A minibinder for a YhcH/YjgK/YiaL family protein

An exposed beta strand poses a mixed chemical problem: its backbone offers hydrogen bonds, while its side chains can be both oily and charged. On this target, a YhcH/YjgK/YiaL family protein from Bacteroidota, the strand carries isoleucines interspersed with lysines and an arginine, with aromatic rings on the strands nearby.

Target sequence: MVTQNPTKNYDSTEWESHKKYIDLQYVISGEEKIAVHPITKLKITKPYDASKDIVNYSGEGNIYTNVPETFFLFFPSDGHRPNITTGGNKADKKIIIKIRYAN

Starting 92-residue binder: GTVNLSVRRKSGSYLKMKLHFITATVIERDKRRATYKLFEPAILEFESGRTLELEATFVAPAKQSVADGIAEMEREFARAIHSMFAGLLALQ

A model of the two together, with the target as the first chain:
Amino acid sequence: MVTQNPTKNYDSTEWESHKKYIDLQYVISGEEKIAVHPITKLKITKPYDASKDIVNYSGEGNIYTNVPETFFLFFPSDGHRPNITTGGNKADKKIIIKIRYAN
Amino acid sequence: GTVNLSVRRKSGSYLKMKLHFITATVIERDKRRATYKLFEPAILEFESGRTLELEATFVAPAKQSVADGIAEMEREFARAIHSMFAGLLALQ
């Protein structure tokens, strides 16, 4: 049986942003790298998909490590590229919360 | 259910919130991972009566029963909300 890495190599991930929600990403156990960059400095590769509330991009940005009991908060102008492996076959446990204002 | 959340401000007063949600369901499961999502968006209610609508997704290894995974998601959802506000209020 081939064991698969639940996080992905950088090239297998995508930049994304959301228009209707603030995106809270909270790692409970394990770790992942997450790349961040303003969307004005990224190039759109997939136009807005209203059913998923997502735009996808290409480009480069700063890479941070998201560790247990730490959160990232992404506003609509924040491009992010999550789920990047830190090496080895590490699974992470995480919760993702999308926050929408009433109205 | 409803979960009461309190986060202490630097002033000594508390930010009090009620987190209203029904439950979670499993939306994907394979040998290694399971993904759970709240059945419908939760409502976070502040003392002022203002509200926020929250969607939540939990990703975890598939080792435990579905029931255990749902229970864990419900605990971790409330904990993540508490942690976010604790962190934000500490910056003030």

In the starting model, binder Glu53, Glu55, Thr57 and Val59 form backbone hydrogen bonds with target Arg100, Lys98, Ile96 and Lys94, respectively, and a binder helix lies across the adjoining sheet. Every structure and effect on binding described here comes from computation, not experiment. Each variant makes swaps in the template, the best binder so far, which is initially the starting design.

1. What do p.Arg33Gln, p.Leu52Gln and p.Leu54Ser do to binding? Prediction: They impair it greatly. In the template, Leu52 rests against target Ile99 and Tyr101, Leu54 meets target Ile97 and Ile99, and Arg33 only grazes the target. The variant cannot be placed reliably. Putting polar groups against oily ones is a plausible cause, though no swap is tested alone.

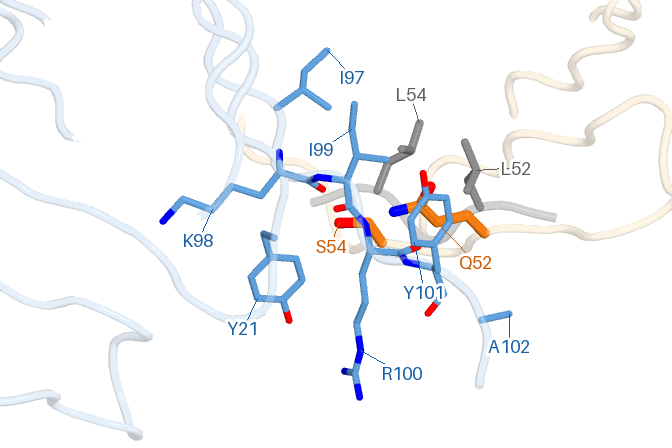
Swaps p.Leu52Gln and p.Leu54Ser are overlaid on the template pose, with old side chains gray, new ones orange and target residues, including Ile97, Ile99 and Tyr101, blue. The close-ups each come from a single predicted structure, whose polar contacts are dashed; a bond that most other predictions lack is treated as absent in the text.

2. Could p.Val59Gly, p.Glu72Arg and p.Glu76Arg weaken the interaction? Prediction: Yes, they likely weaken it severely. The template's Glu72 forms a salt bridge with target Lys93, and its Glu76 lies against target Ile28. No dependable complex emerges. Arginines may repel that lysine, while flexible glycine may loosen the strand where it pairs with target Lys94.

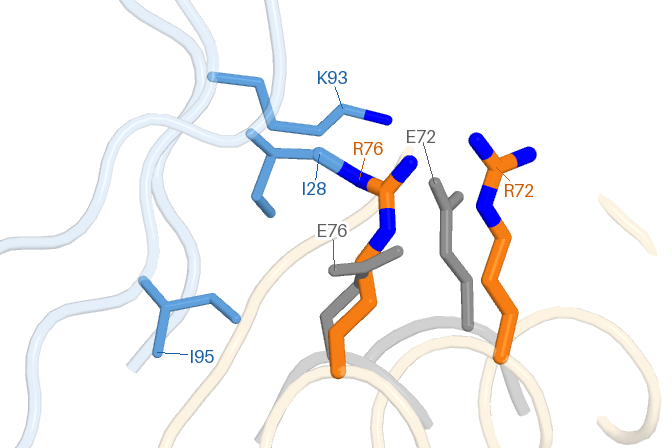
Swaps p.Glu72Arg and p.Glu76Arg appear with target Ile28, Lys93 and Ile95.

3. Do p.Glu53Thr and p.Glu55Phe weaken the interaction between binder and target? Prediction: Yes, by a wide margin. The swaps remove the carboxylates that form a salt bridge with target Arg100 and a hydrogen bond with target Tyr21. Losing both may be too costly, or the phenylalanine may fit poorly; the variant's placement is too uncertain to tell.

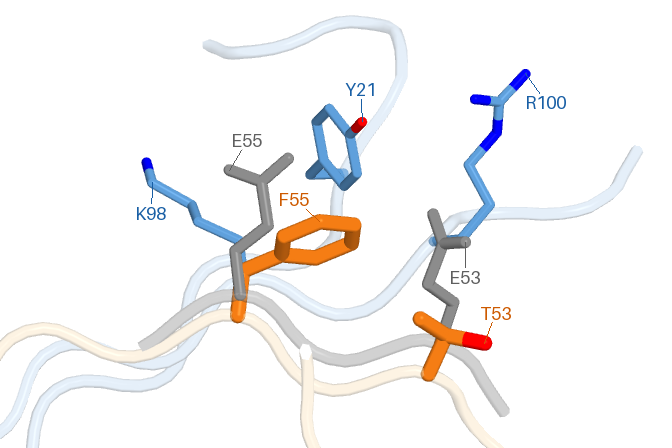
Swaps p.Glu53Thr and p.Glu55Phe appear with target Tyr21, Lys98 and Arg100.

4. What would you expect p.Leu52Lys and p.Glu53Tyr to do to binding strength, if anything? Prediction: Probably weaken it sharply. A charge replaces the leucine beside target Ile99 and Tyr101, and tyrosine cannot keep the salt bridge to target Arg100. With no trustworthy bound structure, the two effects cannot be separated.

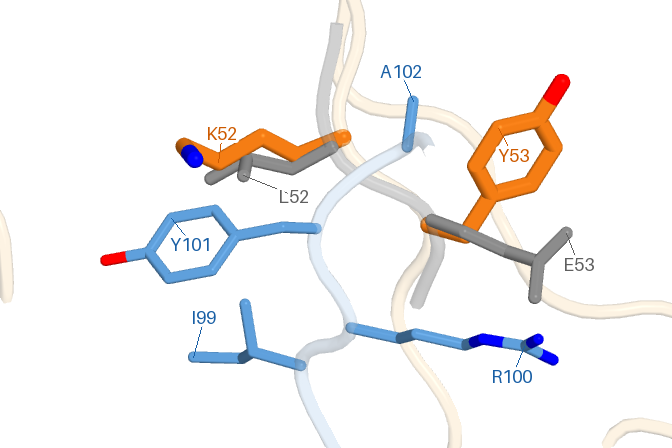
Swaps p.Leu52Lys and p.Glu53Tyr are overlaid on the template pose near target Ile99, Arg100 and Tyr101.

5. How do p.Arg32Val and p.Glu53Leu affect binding? Prediction: They impair it greatly. Binder Arg32 sits in a loop with no lasting target contact, while leucine at position 53 gives up the charge pairing with target Arg100. The variant finds no convincing placement, and the old contacts alone do not establish why.

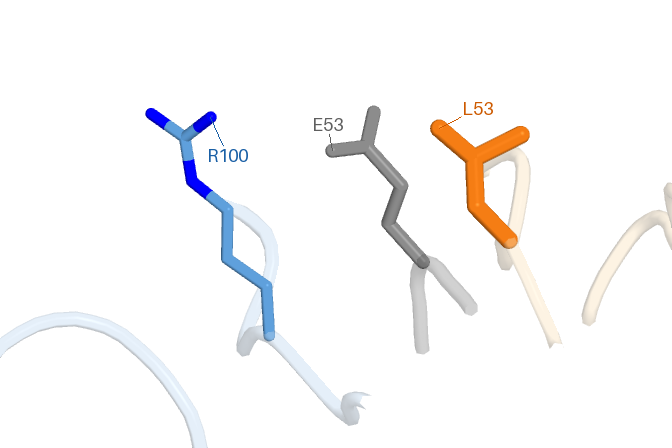
Swap p.Glu53Leu is overlaid on the template pose beside target Arg100.

6. Could p.Arg32Asp and p.Glu53Leu weaken the interaction? Prediction: Unlikely; it should stay similar. Binder Leu53 keeps the backbone hydrogen bond to target Arg100 and lies against both that residue and target Ala102, while binder Asp32 reaches target Gln4. The salt bridge thus seems dispensable here, and the contrast with variant 5 traces to position 32. The template stays unchanged.

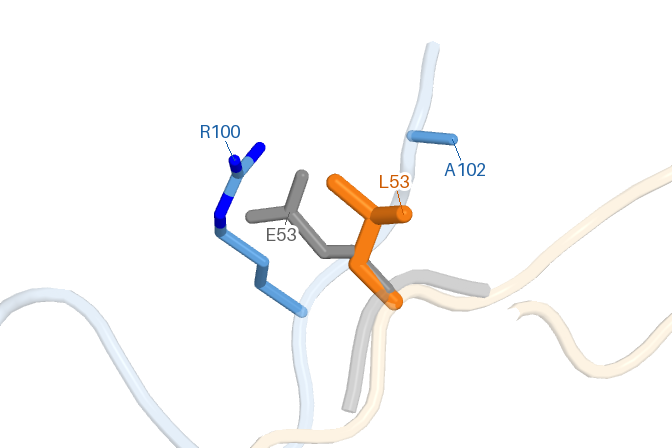
Swap p.Glu53Leu appears with target Arg100 and Ala102.

7. Do p.Leu52Asp, p.Ala56Glu and p.Ser83Asp weaken the interaction? Prediction: Yes, severely. In the template, Leu52 covers target Ile99, Ala56 brushes target Ile96 and Ile97, and Ser83 hydrogen-bonds to target Tyr26. The variant has no reliable bound arrangement, perhaps because stripping water from carboxylates beside these largely nonpolar groups is expensive.

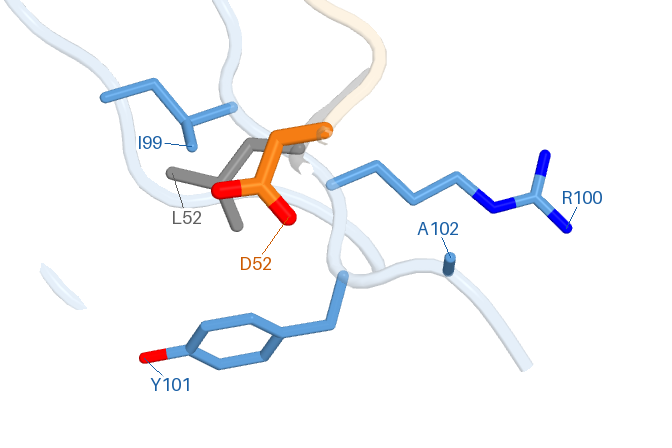
Swap p.Leu52Asp is overlaid on the template pose near target Ile99, Arg100 and Tyr101.

8. What effect on binding, if any, would you expect from p.Ala60Met, p.Glu72Met and p.Ala80Glu? Prediction: Probably a large loss. Binder Ala60 and Glu72 both touch target Lys93, and helix residue Ala80 sits against target Tyr26. No credible complex results. The lost salt bridge to the lysine, or crowding where either alanine sat, could be responsible.

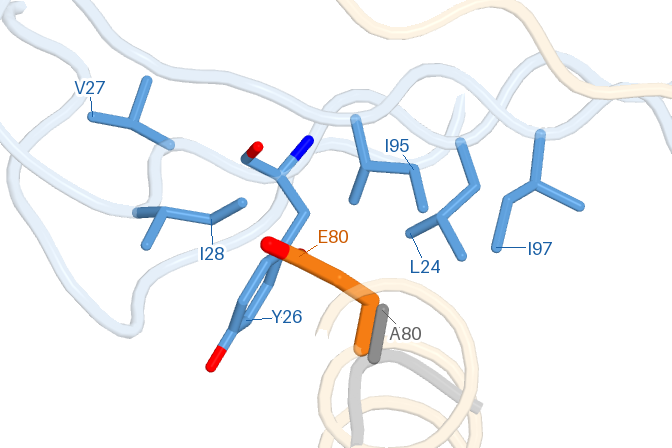
Swap p.Ala80Glu is overlaid on the template pose near target Leu24, Tyr26, Ile28 and Ile97.

9. What do p.Leu52Ser, p.Ala60Ile and p.Ser83Leu do to binding? Prediction: They impair it. Binder Ser52 only skims target Ile99 and Arg100, Ile60 keeps contact with target Lys93, and Leu83 meets target Tyr26 without the former hydrogen bond. Binder Phe58 gains contact with target Ile95, but reduced oily coverage at position 52 may outweigh that.

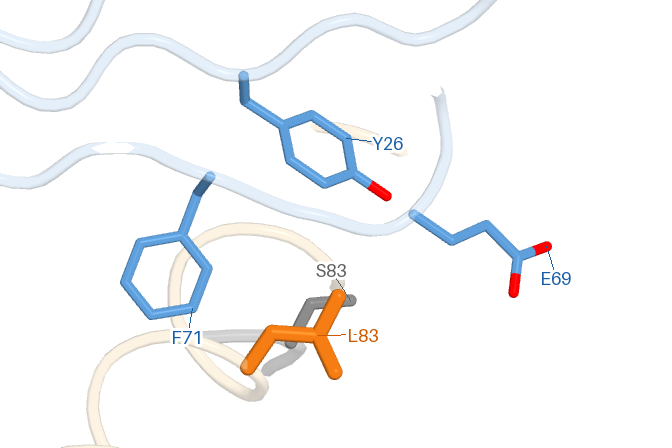
Swap p.Ser83Leu appears with target Tyr26, Glu69 and Phe71.

10. Could p.Arg32Thr and p.Glu53Tyr weaken the interaction? Prediction: Unlikely; it should stay about the same. Binder Thr32 makes no lasting contact, while Tyr53 keeps the backbone pairing and lies along target Arg100 and Ala102, possibly offsetting the lost salt bridge. Target Ile95 trades contact with binder Phe77 for binder Phe58 and Glu76. Neither swap is carried forward.

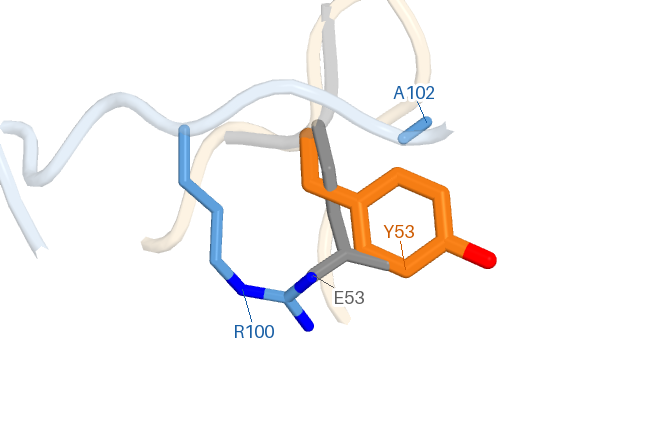
Swap p.Glu53Tyr appears with target Arg100 and Ala102.

11. Do p.Pro61Ser, p.Gly69Ala and p.Ser83Ala weaken the interaction? Prediction: No, the interaction tightens. Binder Ala83 gives up a hydrogen bond but nestles against target Phe71 as well as Tyr26, rings that suit a methyl group. Binder position 61 moves from target Lys93 to Val2, and binder Ala69, with no lasting contact, may steady the helix. Binder Val59 loses its backbone bond to target Lys94, and binder Ala60 leaves target Lys93. Credit cannot be divided, and all three swaps enter the template.

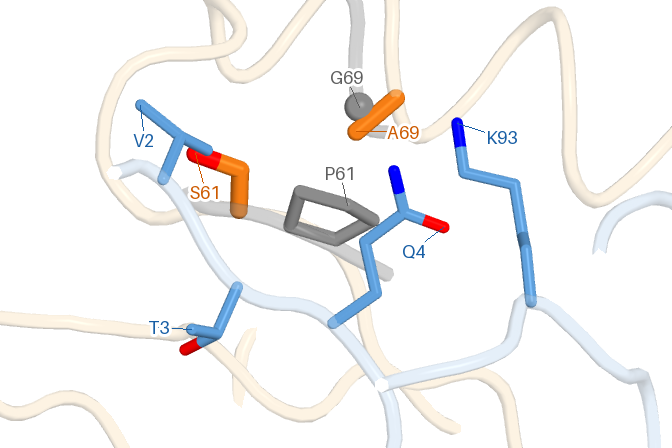
Swaps p.Pro61Ser and p.Gly69Ala appear with target Val2, Thr3, Gln4 and Lys93.

12. What would you expect p.Val59Ile and p.Phe77Tyr to do to binding, if anything? Prediction: Probably weaken it greatly. Binder position 59 shifts from target Gln4 and Asn5 to Thr3. Binder Tyr77 still meets target Ile95 and Ile97, where its hydroxyl may be poorly accommodated. Although binder Leu52 gains target Tyr101, binder Thr57 loses its backbone bond to target Ile96, and binder Arg33 and Phe58 leave target Pro6 and Ile28.

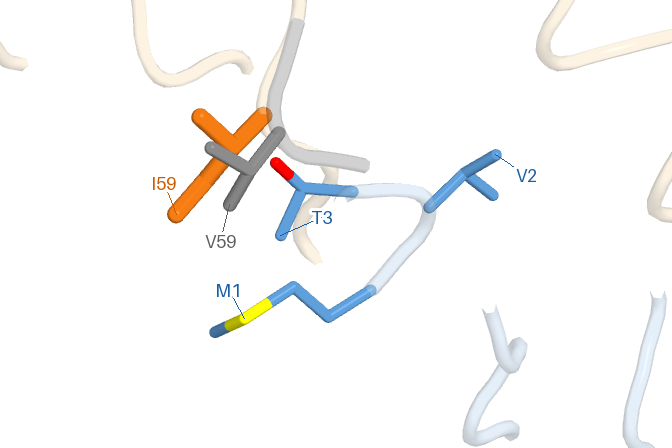
Swap p.Val59Ile appears near target Met1, Val2 and Thr3, with the template overlaid on the variant's pose.

13. How do p.Ala34Gly and p.Val59Ile affect binding? Prediction: They enhance it. Binder Ile59 keeps valine's contacts with target Gln4 and Asn5, and binder Thr35 and Ser61 now also reach that glutamine, though binder Leu54 leaves target Ile97. Position 34 makes no lasting contact either way, but glycine may let its neighbours adjust. The shared isoleucine suggests that tyrosine is the likelier problem in variant 12. Both swaps join the template.

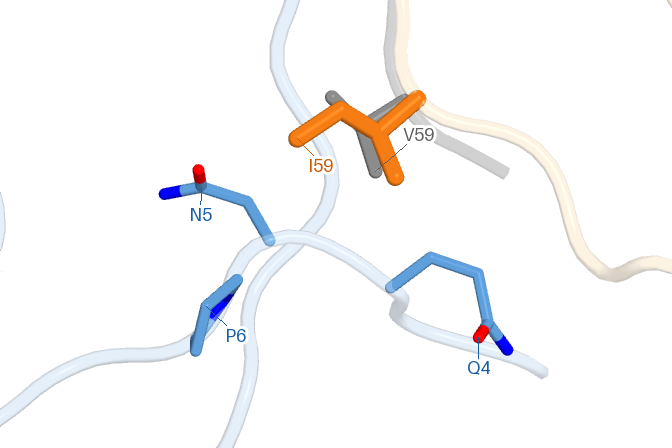
Swap p.Val59Ile appears with target Gln4, Asn5 and Pro6.

14. Could p.Glu76Arg and p.Leu88Asp weaken the interaction? Prediction: Yes, they likely weaken it sharply. In the template's helix, Glu76 rests on target Ile28 and Leu88 on target Leu73. The variant cannot be positioned with confidence. Aspartate is a poor partner for leucine, and arginine may be unwelcome near target Lys93, so either swap could contribute.

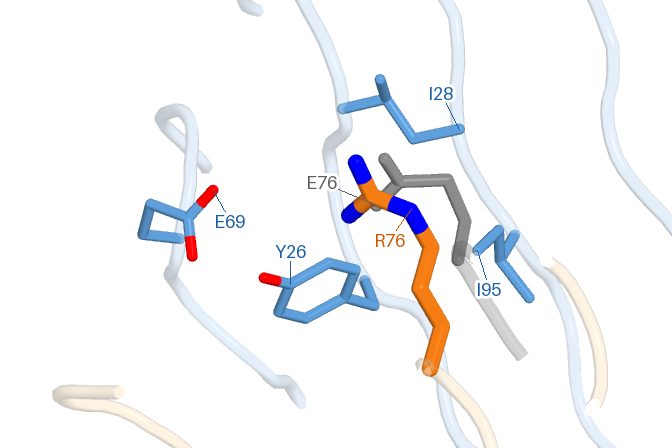
Swap p.Glu76Arg appears with target Tyr26, Ile28, Glu69 and Ile95.

15. Do p.Glu55Lys, p.Thr57Trp and p.Ile81Val weaken the interaction? Prediction: No, it is essentially unaffected. Binder Lys55 loses the hydrogen bond to target Tyr21 but still lies against it. Both Lys55 and Trp57 touch target Lys98 and retain their backbone bonds, which may explain the tolerance. Binder Val81 hardly reaches target Ile97, while binder Ala56 gains contact there. The template is retained.

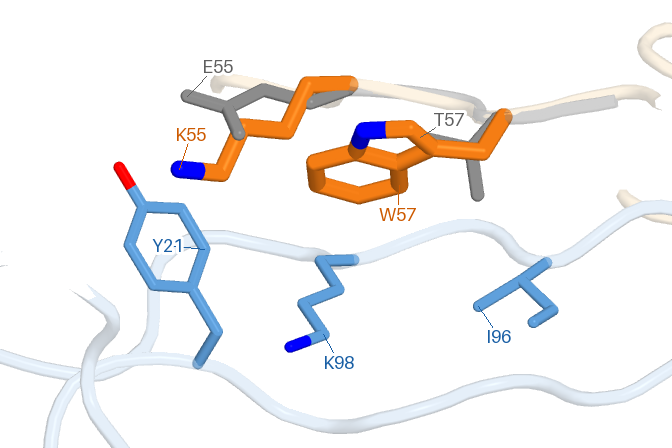
Swaps p.Glu55Lys and p.Thr57Trp appear with target Tyr21, Ile96 and Lys98.

16. What effect on binding, if any, would you expect from p.Ala80Leu, p.Ala83Gly and p.Leu88Met? Prediction: Probably a large loss. Binder Leu80 reaches target Leu24 and Ile97 as well as Tyr26. However, binder position 83 loses target Tyr26 and Phe71, position 88 loses target Leu73, and Phe77 loses target Ile95. The bulkier leucine may prop the helix away, or glycine may destabilize it.

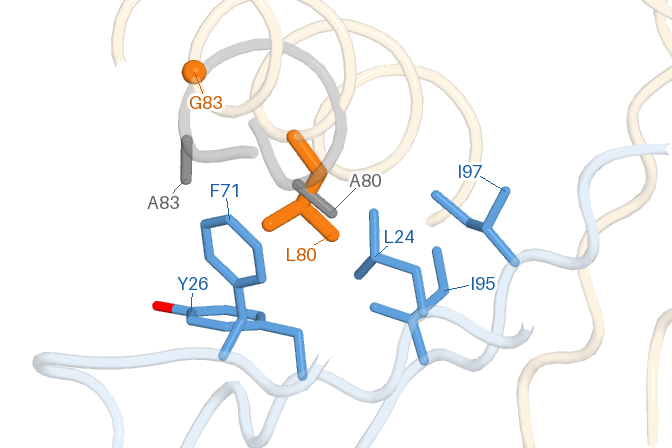
Swaps p.Ala80Leu and p.Ala83Gly appear with target Leu24, Tyr26, Phe71, Ile95 and Ile97.

17. What do p.Leu54Lys, p.Glu55Val and p.Arg79Lys do to binding? Prediction: They impair it severely. The template's Leu54 covers target Ile99, its Glu55 hydrogen-bonds to target Tyr21, and its Arg79 forms a salt bridge with target Glu69. No dependable structure of the complex emerges. A charge against the isoleucine is a reasonable suspect, but is not isolated.

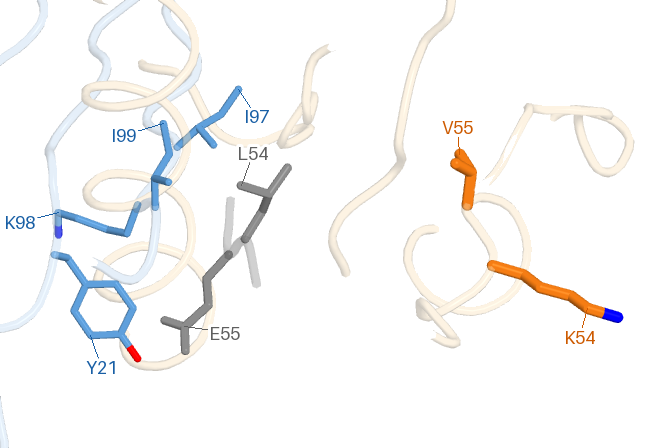
Swaps p.Leu54Lys and p.Glu55Val are overlaid on the template pose near target Tyr21, Ile97, Lys98 and Ile99.

18. Could p.Arg33Val and p.Glu53Tyr weaken the interaction? Prediction: Yes, they likely weaken it greatly. The binder shifts: its position 33 leaves target Pro6, position 53 loses its hold on target Arg100, and Thr35 and Ser61 part from target Gln4. Since variant 10 tolerates Tyr53, the loop swap may be responsible, although the template also differs.

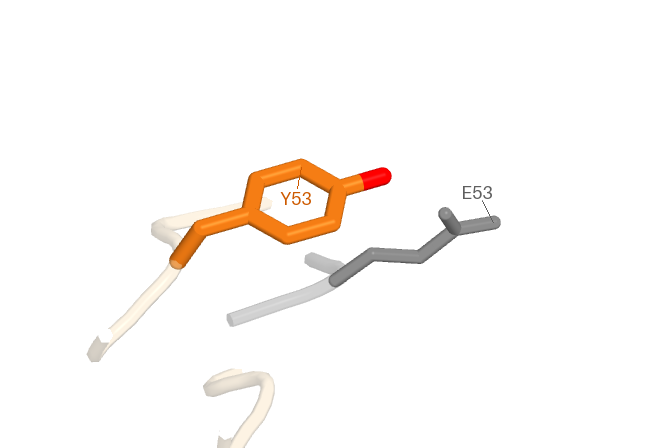
Swap p.Glu53Tyr is shown with the template overlaid on the variant's pose and no target residues drawn.

The best design is variant 13, predicted to bind far better than the start. It carries p.Ala34Gly, p.Val59Ile, p.Pro61Ser, p.Gly69Ala and p.Ser83Ala, and its interface is modelled with confidence.

Final sequence: GTVNLSVRRKSGSYLKMKLHFITATVIERDKRRGTYKLFEPAILEFESGRTLELEATFIASAKQSVADAIAEMEREFARAIHAMFAGLLALQ

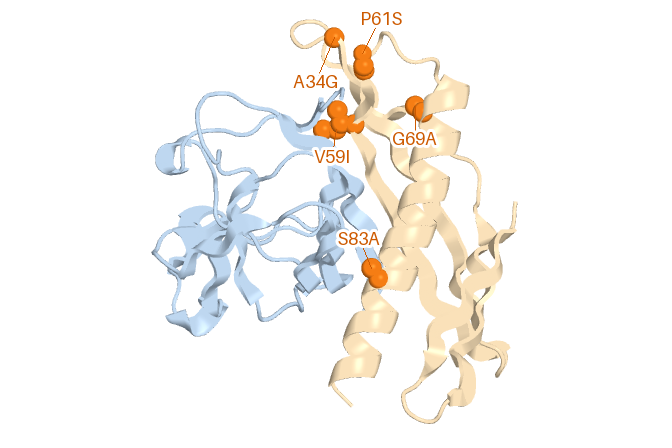
The final complex shows the target in pale blue and the binder in pale orange, with side chains that differ from the start as orange spheres.

Against this target, the predictions favor a paired strand backed by a closely fitting helix. Binder positions 53, 55 and 57 supply backbone hydrogen bonds to target Arg100, Lys98 and Ile96, and accept quite different side chains in some combinations. Nonpolar binder Leu54, Ala56 and Phe58 cover target Ile99, Ile95 and Ile28. Leucine is also favored at binder position 52, although it makes no steady contact in the final model. Binder Arg33, Thr35, Ile59 and Ser61 engage the target's Gln4 to Pro6 segment.

On the helix, the predictions favor small alanines at 80 and 83 against target Tyr26, with hydrophobic Phe77, Ile81, Met84 and Leu88 over the target's isoleucines, Leu24, Phe71 and Leu73. Binder Glu72 and Arg79 complement target Lys93 and Glu69. The predictions disfavor polar or charged residues at binder positions 52, 54 and 88, arginine at 76, a hydroxyl at 77 and extra bulk at 80, though each of these cautions is inferred from swaps made in combination.